# Mutating an antibody Fv against malonate decarboxylase acyl carrier protein

The target is malonate decarboxylase acyl carrier protein from Neisseria sp. 3986.

Target sequence: MERFSFSMPAAGTARRHAAAGCVASGDLEILLEPAAGGCLHITVMSSVNGGRARWRALFERALSDRAVPAGRVEIHDFGATPGVVRLRLAQIFTEAGV

Starting Fv, numbered sequentially along each chain: VH: DVQLQESGPGLVKPSQSLSLTCTVTGYSIARLRNWNWIRQFPGNELEWMGYIYDDTYIVYNPSLKSRISITRDTSKNQFFLQLNPVTTEDTATYYCARVSSVDADLDYWGQGTLVTVSA VL: DIKMTQSPSLMSASPGEKVTMTCSASSSVTFIYWYQQKPRSSPKPWIYLTSELASGVPARFSGSGSGTSYSLTISSMEAEDAATYYCQQDDDHPYTFGAGTKLEIK

Predicted complex (target, then binder):
């Protein structure tokens, strides 16, 4: 299992704790906690080898042009495709009130 | 290639206003990032002064209280620092810096500009 | 404010020596960042997210730690590593830096 960390500039803070996704092959589970500090801190634990650079590129493409809330995100990945990751990220931010 | 460059007067009198410009080339400041001002005192201590994320979200170091203002002009691709009033304790090298989009390190810094506050 | 305390403030090392410097936070932080600064130059990103090396940083550097206690290690000192190293937190505003560790070559 691989573990990677990222941090992104953010505006404001998530309004509430949130969870999205599920523990299943080809999916992922996301947990979000609000936090101060102006950044979204992301930790990924993946059951699939792919290296940090692949996750970095995914977050760059998915999140760099939208506002994200300050907080801590934990992702447990079970082989999600980029499309599933984008979907679950959108769900978690909506659930968190952003 | 992204470059940041500070400009402004190198000498300011106490009780007056310090105004600096950071000119950015190779990247649009309208993209959602933390555009920072950081200063380094003569004893080499670094102080984060604040950043602008966009026109509605700007964060200042509380130690600078109401003396600081950070603004931007996206049409000129510049962002600005105003510190008013200044004292001799504000003598420092002033840097502008960008935060990385997915690693949050201060990945590009200007070369720095020395501002001396003296009578 | 989260205070970042670096130790030692000044150290020397001979070529080939292992170097370790520390950074303590006054309260728990998620990640820290290290910057290298040489005279007459701006700080450069060196280690981000506690343990990730910035582009171009030699593999002899490493970062580690968690909570309130962090370190930067050079496995084998080289002359070019002589510089001042600053740690920084971004867990809460204001963002704060340590006072720096100046590393000299013997």
């Amino acid at each position: 299992m691989e573990r990677f960390s990222f941090s992104m500039p953010a505006a404001g803070t998530a309004r509430r704790h949130a969870a999205a996704g599920c523990v299943a092959s080809g999916d992922l589970e996301i947990l979000l906690e609000p936090a101060a500090g102006g950044c979204l801190h992301i930790t990924v634990m993946s059951s699939v080898n792919g290296g940090r650079a692949r996750w970095r590129a995914l977050f760059e493409r998915a999140l760099s042009d939208r506002a994200v809330p300050a907080g801590r995100v934990e992702i447990h990945d079970f082989g999600a495709t980029p499309g599933v990751v984008r979907l679950r990220l959108a769900q978690i931010f909506t659930e968190a009130g952003v | 290639d992204v470059q940041l460059q500070e400009s402004g007067p190198g000498l300011v009198k106490p009780s007056q206003s310090l105004s600096l410009t950071c000119t950015v080339t190779g990247y649009s400041i309208a993209r959602l990032r933390n555009w920072n001002w950081i200063r380094q005192f003569p004893g080499n201590e670094l102080e984060w002064m604040g950043y602008i994320y966009d026109d509605t979200y700007i964060v200042y170091n509380p130690s600078l209280k109401s003396r600081i203002s950070i603004t931007r002009d996206t049409s000129k691709n510049q962002f600005f620092l105003q510190l008013n009033p200044v004292t001799t304790e504000d003598t420092a090298t002033y840097y502008c810096a960008r935060v990385s989009s997915v690693d949050a390190d201060l990945d590009y810094w200007g070369q720095g500009t020395l501002v001396t506050v003296s009578a | 404010d989260i205070k970042m305390t670096q130790s030692p403030s000044l150290m020397s090392a001979s070529p080939g020596e292992k170097v370790t410097m520390t950074c303590s936070a006054s309260s728990s932080v998620t990640f820290i960042y290290w910057y290298q600064q040489k005279p007459r130059s701006s700080p450069k990103p060196w280690i981000y997210l506690t343990s990730e090396l910035a582009s171009g940083v030699p593999a002899r550097f490493s970062g580690s730690g968690s909570g309130t206690s962090y370190s930067l290690t050079i496995s084998s000192m080289e002359a070019e590593d002589a510089a001042t190293y600053y740690c920084q937190q971004d867990d809460d505003h204001p963002y704060t830096f340590g006072a720096g560790t100046k590393l000299e070559i013997k």

Nothing here is measured: all structures and effects on binding are computed predictions.

1. Heavy Leu32Met with light Leu49Tyr is predicted to diminish binding. Leu32 rests against target Arg66 and Ala67, whereas methionine finds no steady partner. Tyr49 keeps the leucine's contacts with target Ser5 and Phe6 and adds a hydrogen bond to the Ser7 backbone. However, the salt bridge from heavy Arg31 to target Asp65 disappears, as does the hydrogen bond from heavy Ser101 to target Glu60. These losses may outweigh the gains, and the starting Fv remains the current lead.

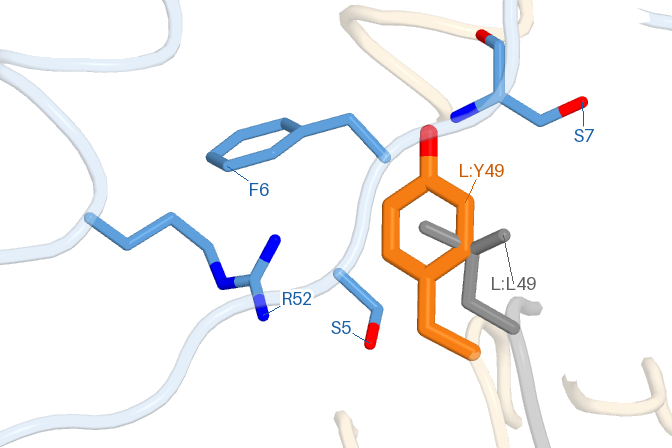
Light Leu49Tyr beside target Ser5, Phe6, Ser7 and Arg52, with the old side chain in gray, the new one in orange and target residues in blue. Throughout, dashed lines are the polar contacts of just the one model drawn; only those that persist from model to model count as bonds in the text.

2. The modelled interface deteriorates with heavy Arg31Ser and light Leu49Met. Serine is short and uncharged, and cannot replace the arginine's salt bridge to target Asp65. Met49 extends the leucine's packing to target Ser7, apparently too little to compensate. Neither mutation is kept.

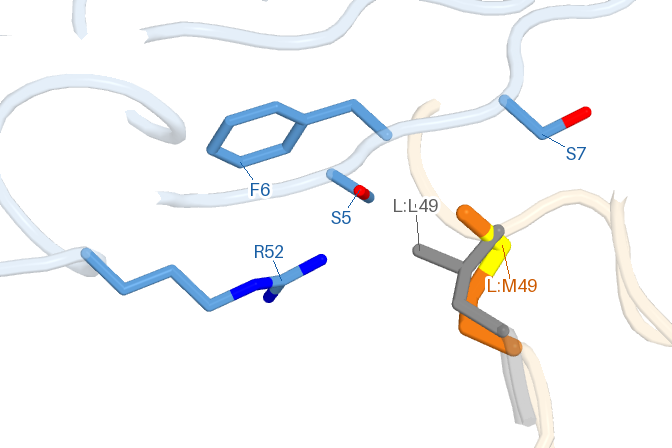
Light Leu49Met near target Ser5, Phe6, Ser7 and Arg52.

3. Together, heavy Leu32Tyr and heavy Val102Arg are predicted to destabilize the complex severely. The mutant cannot be placed reliably on the target, so its contacts are unknown. In the current lead, Val102 nestles against target Met8, Arg56, Phe59 and Glu60 while its backbone pairs with Ser7. A long, charged arginine plausibly fits badly there, though the bulkier Tyr32 may share the blame.

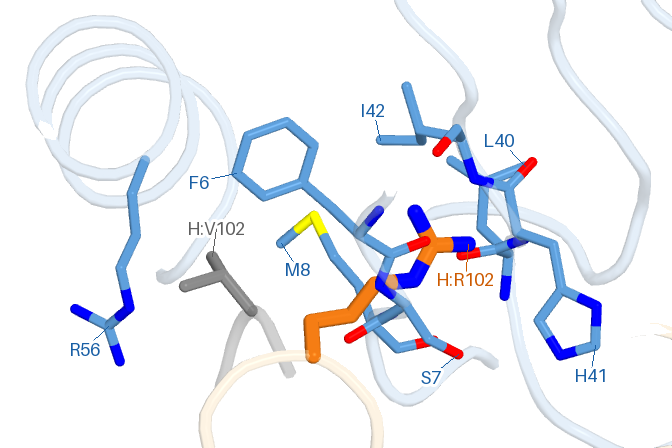
Heavy Val102Arg, laid onto the current lead's pose, with target Phe6, Ser7, Met8, His41 and Arg56.

4. Heavy Tyr51His plus light Phe31Lys is predicted to be highly damaging. Tyr51 only grazes target Ala10 and Gly38, and histidine makes no lasting contact. Phe31 lies against target Ser5 and His41; lysine hydrogen-bonds to His41 but gives up Ser5. A broad aromatic face may suit this strand surface better than a flexible cation, although neither mutation is tested alone.

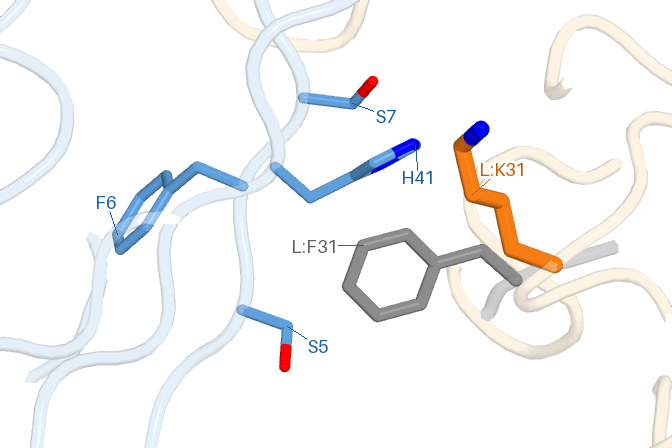
Light Phe31Lys with target Ser5, Phe6, Ser7 and His41.

5. Combining heavy Arg31Pro, heavy Asn34Glu and light Tyr33Asp is predicted to diminish binding sharply. No trustworthy binding mode emerges, so any explanation is tentative. Proline removes the charge that pairs with target Asp65 and constrains the loop. The other mutations put acids where the original residues skim uncharged target residues: Pro9 and Gly38 for Asn34, and Ser7 for Tyr33.

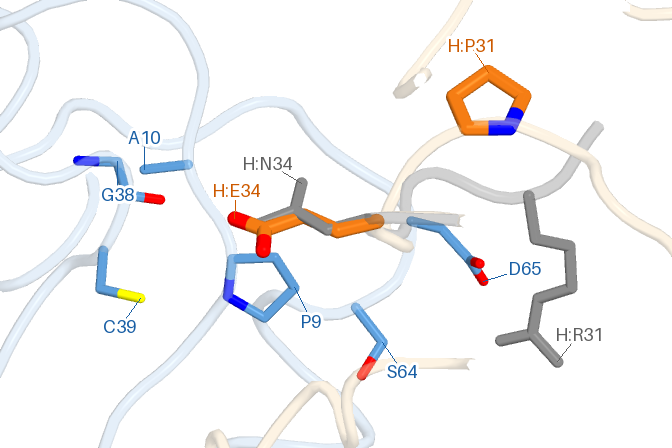
Heavy Asn34Glu and Arg31Pro, overlaid on the current lead's pose, near target Pro9, Gly38 and Asp65.

6. With heavy Asn34Gln and light Asp90Asn, the modelled interface improves. Glutamine, longer by a methylene, turns a glancing contact into packing on target Pro9 and a hydrogen bond to the Gly38 backbone. Asn90 sheds a charge and stays at the fringe of target Cys39 and His41. Light Asp91 gains a hydrogen bond to target His41, while light His93 and Tyr95 lose theirs to the Gly37 backbone. The extra reach at heavy 34 is a plausible, unproven cause. This mutant becomes the current lead.

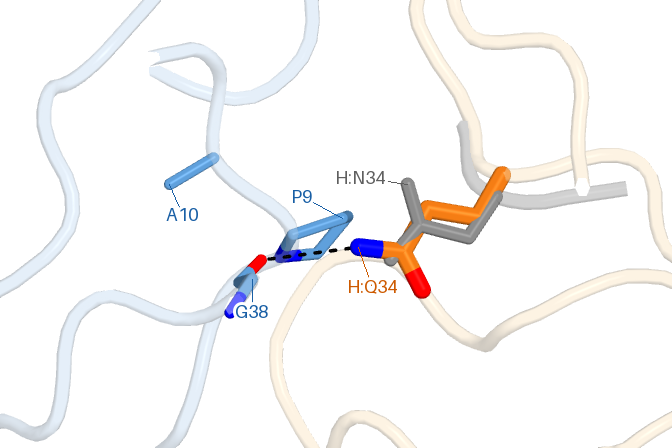
Heavy Asn34Gln beside target Pro9, Ala10 and Gly38.

7. Heavy Tyr51Arg and heavy Asp103Ser are jointly predicted to destabilize the complex. Arg51 reaches the target Ala10 backbone with a hydrogen bond that tyrosine does not make. Ser103 preserves the backbone pairing with target Ser7 but forfeits the aspartate's salt bridges to Arg52 and Arg56. Leaving those arginines without an acidic partner is the likeliest cost, and the current lead stands.

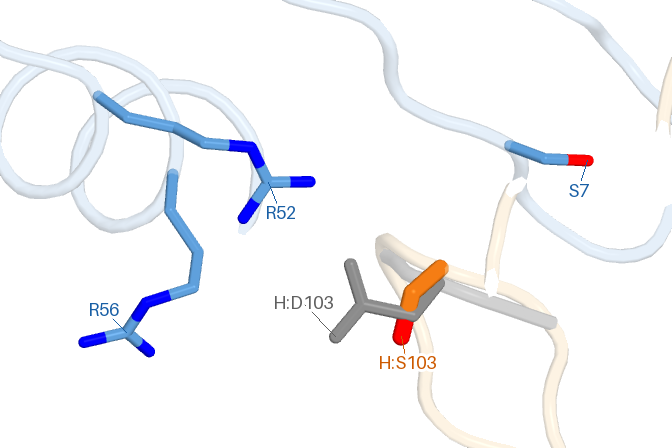
Heavy Asp103Ser with target Ser7, Arg52 and Arg56.

8. The mutant carrying heavy Leu32Asn, heavy Gln34Leu and light Asp92Asn is predicted to diminish binding. Polar Asn32 abandons the leucine's packing on target Arg66 and Ala67. Leu34 still covers target Pro9 but has no side-chain group to bond with the Gly38 backbone. Light 92 remains peripheral, near target Ala36 and Gly37, so the heavy mutations seem the more probable cause.

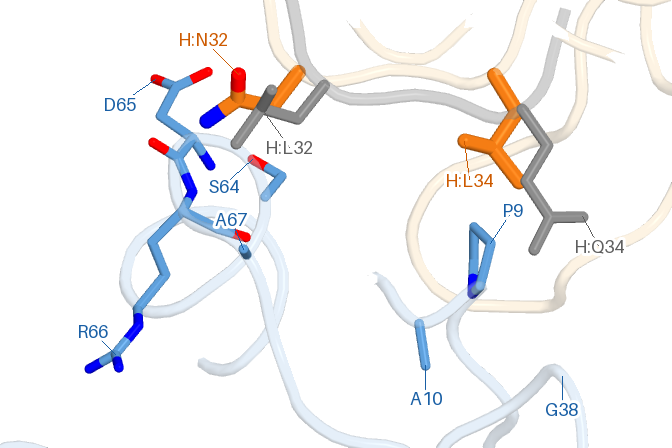
Heavy Leu32Asn and Gln34Leu among target Pro9, Gly38, Arg66 and Ala67.

9. Light Tyr48Ala is predicted to boost binding. This framework tyrosine merely brushes target Arg52, and alanine has no steady target contact. Farther away, light Tyr95 recovers its hydrogen bond to the target Gly37 backbone. The local contacts do not explain the gain; removing the ring may let the Fv settle differently. The mutant becomes the current lead.

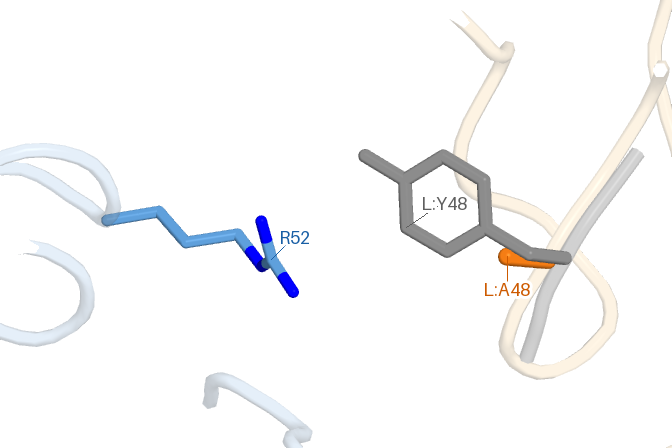
Light Tyr48Ala near target Arg52.

10. Light His93Phe is predicted to be tolerated, leaving binding essentially unchanged. Histidine packs against target Gly37 and hydrogen-bonds to its backbone. Phenylalanine loses that bond but spreads over Gly37 and Gly38, suggesting that nonpolar coverage of these glycines serves about as well. The current lead keeps His93.

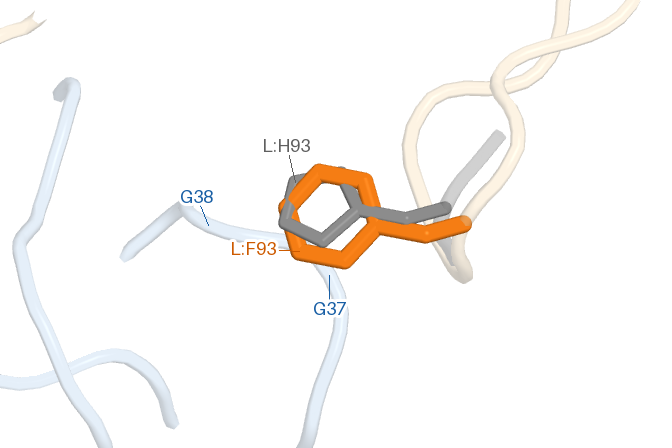
Light His93Phe beside target Gly37 and Gly38.

11. Heavy Gln34His, heavy Ser100Ala and light His93Leu together are predicted to be advantageous. His34 maintains the packing on target Pro9 and hydrogen-bonds to the backbone of Ala10 instead of Gly38. Ala100, like serine, hardly meets Pro9, and Leu93 trades the histidine's Gly37 contacts for packing on target Gly38. Heavy Arg33 now bonds to the backbone of target Ser64, and heavy Tyr53 to that of Arg66 and Ala67, while slipping off Pro9 and Ala10. This firmer hold on the target loop may explain the gain, but no single mutation can be credited. All three enter the current lead.

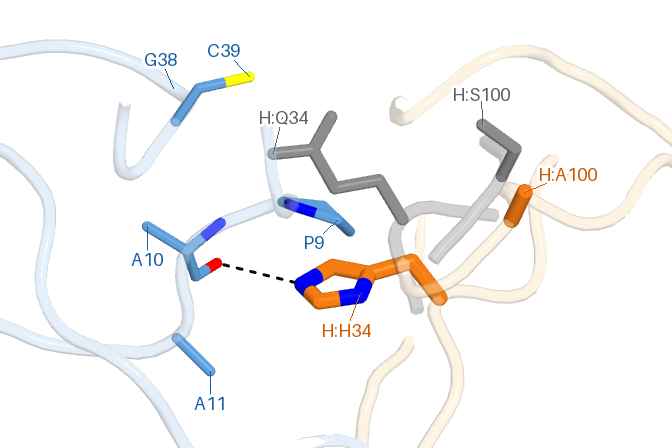
Heavy Gln34His and Ser100Ala with target Pro9, Ala10, Ala11, Gly38 and Cys39.

12. The modelled interface deteriorates greatly with heavy Tyr53Leu alone. Tyrosine packs against target Ala11 and Ala67 and hydrogen-bonds to the Arg66 and Ala67 backbone. Leucine, shorter and without a hydroxyl, retains only a faint touch on Ala11, and heavy Arg33 also lets go of target Ser64. The tyrosine appears to be an anchor spanning two target loops, and it stays.

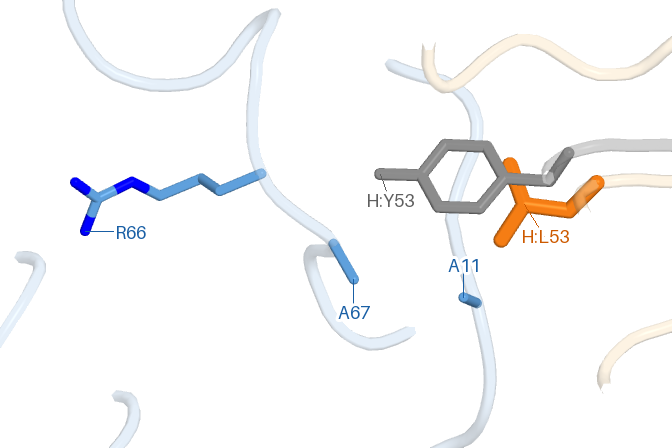
Heavy Tyr53Leu with target Ala11, Arg66 and Ala67.

13. Heavy Val102Ala paired with light Asn90Phe is predicted to destabilize the complex strongly. Ala102 still meets target Arg56 and Glu60 and pairs with the Ser7 backbone, but loses the valine's contacts with Phe6 and Phe59. Phe90 drops the packing that Asn90 has by now acquired on target Cys39, and neighboring light Asp91 loses its bonds to target Gly38 and His41. Both an underfilled hydrophobic site and a disturbed light loop could contribute.

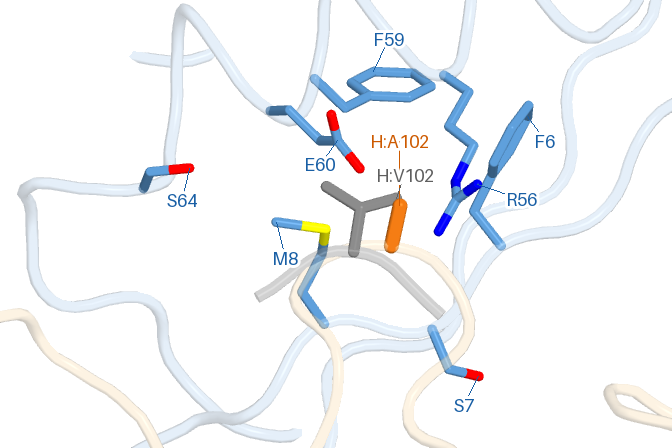
Heavy Val102Ala among target Phe6, Ser7, Met8, Arg56, Phe59 and Glu60.

14. Heavy Arg31Tyr with heavy Arg33Val is predicted to be damaging. Tyr31 offers nothing in place of the salt bridge to target Asp65. Val33 only skims target Pro9, surrendering the arginine's salt bridge to Glu60 and its bond to the Ser64 backbone. Heavy Tyr53 loses its backbone bonds as well. This acidic stretch of the target seems to favor long, positive side chains, and both arginines stay.

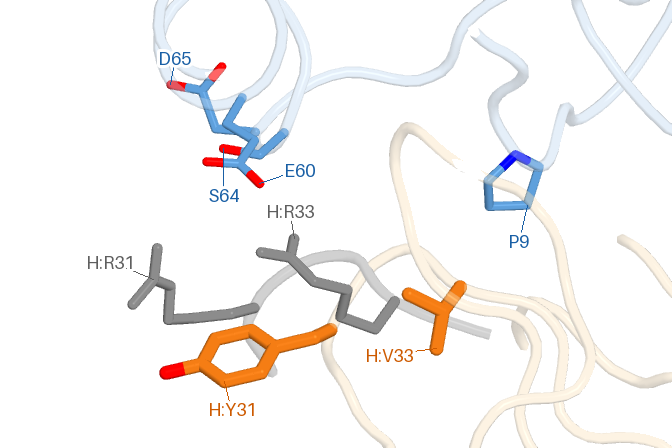
Heavy Arg33Val and Arg31Tyr near target Pro9, Glu60, Ser64 and Asp65.

15. Heavy Arg33Tyr, heavy Tyr53Phe and light Leu49Phe are predicted to diminish binding substantially. Tyr33 reduces the salt bridge with target Glu60 to a hydrogen bond and releases Ser64. Phe53 still packs on target Ala11 and Ala67 but lacks the hydroxyl for bonding to the backbone, and heavy Arg31 separates from target Asp65. Phe49 widens the leucine's contact from target Phe6 to Ser7 and Arg52, which apparently cannot offset these polar losses. The current lead is retained.

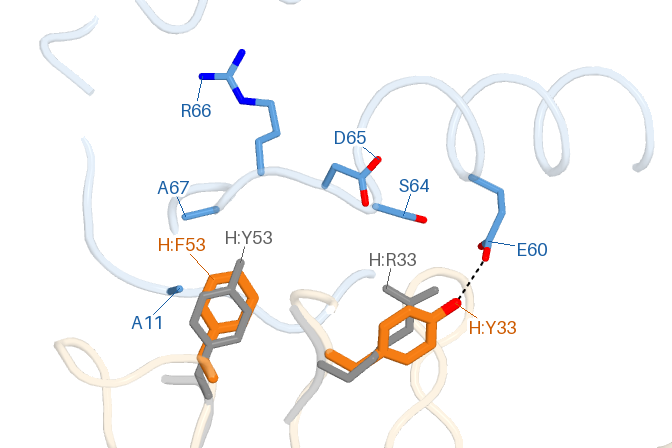
Heavy Tyr53Phe and Arg33Tyr with target Ala11, Glu60, Ser64, Asp65, Arg66 and Ala67.

The best design overall is mutant 11, whose interface is confidently modelled and predicted to be far better than the starting one. Relative to the start, it carries heavy Asn34His and Ser100Ala, and light Tyr48Ala, Asp90Asn and His93Leu.

Final Fv: VH: DVQLQESGPGLVKPSQSLSLTCTVTGYSIARLRHWNWIRQFPGNELEWMGYIYDDTYIVYNPSLKSRISITRDTSKNQFFLQLNPVTTEDTATYYCARVASVDADLDYWGQGTLVTVSA VL: DIKMTQSPSLMSASPGEKVTMTCSASSSVTFIYWYQQKPRSSPKPWIALTSELASGVPARFSGSGSGTSYSLTISSMEAEDAATYYCQQNDDLPYTFGAGTKLEIK

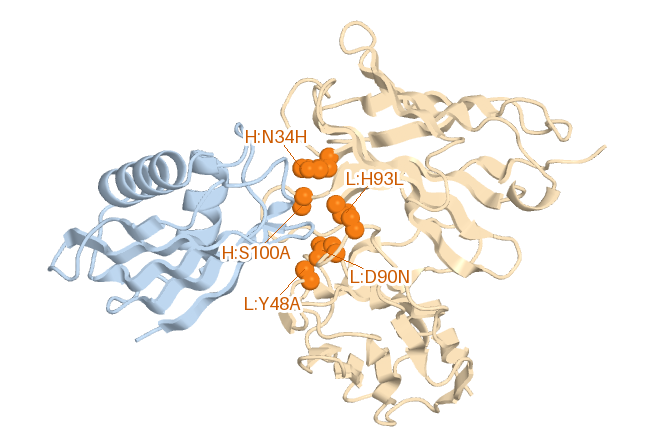
The final complex, with the target in pale blue, the Fv in pale orange and side chains that differ from the start as orange spheres.

For this target, the predictions favor complementary charges: arginines at heavy 31 and 33 for target Asp65 and Glu60, and aspartate at heavy 103 for target Arg52 and Arg56. They favor a compact hydrophobic valine at heavy 102, against target Phe6 and Phe59, beside the backbone pairing of heavy 103 with target Ser7. The target's exposed loop backbone calls for side chains that both pack and hydrogen-bond, namely tyrosine at heavy 53 and histidine or glutamine at heavy 34. Leucines at heavy 32 and light 49 and phenylalanine at light 31 supply further packing, while light 93 accepts nonpolar residues over target Gly38.

The clearest single-mutation lessons are to keep heavy Tyr53 and to prefer alanine to tyrosine at light 48. Combined mutants suggest, less certainly, avoiding lost salt bridges, a much larger or smaller residue at heavy 102, and bulk at light 90. Extra contacts from light 49 never rescue a mutant that loses its hold elsewhere.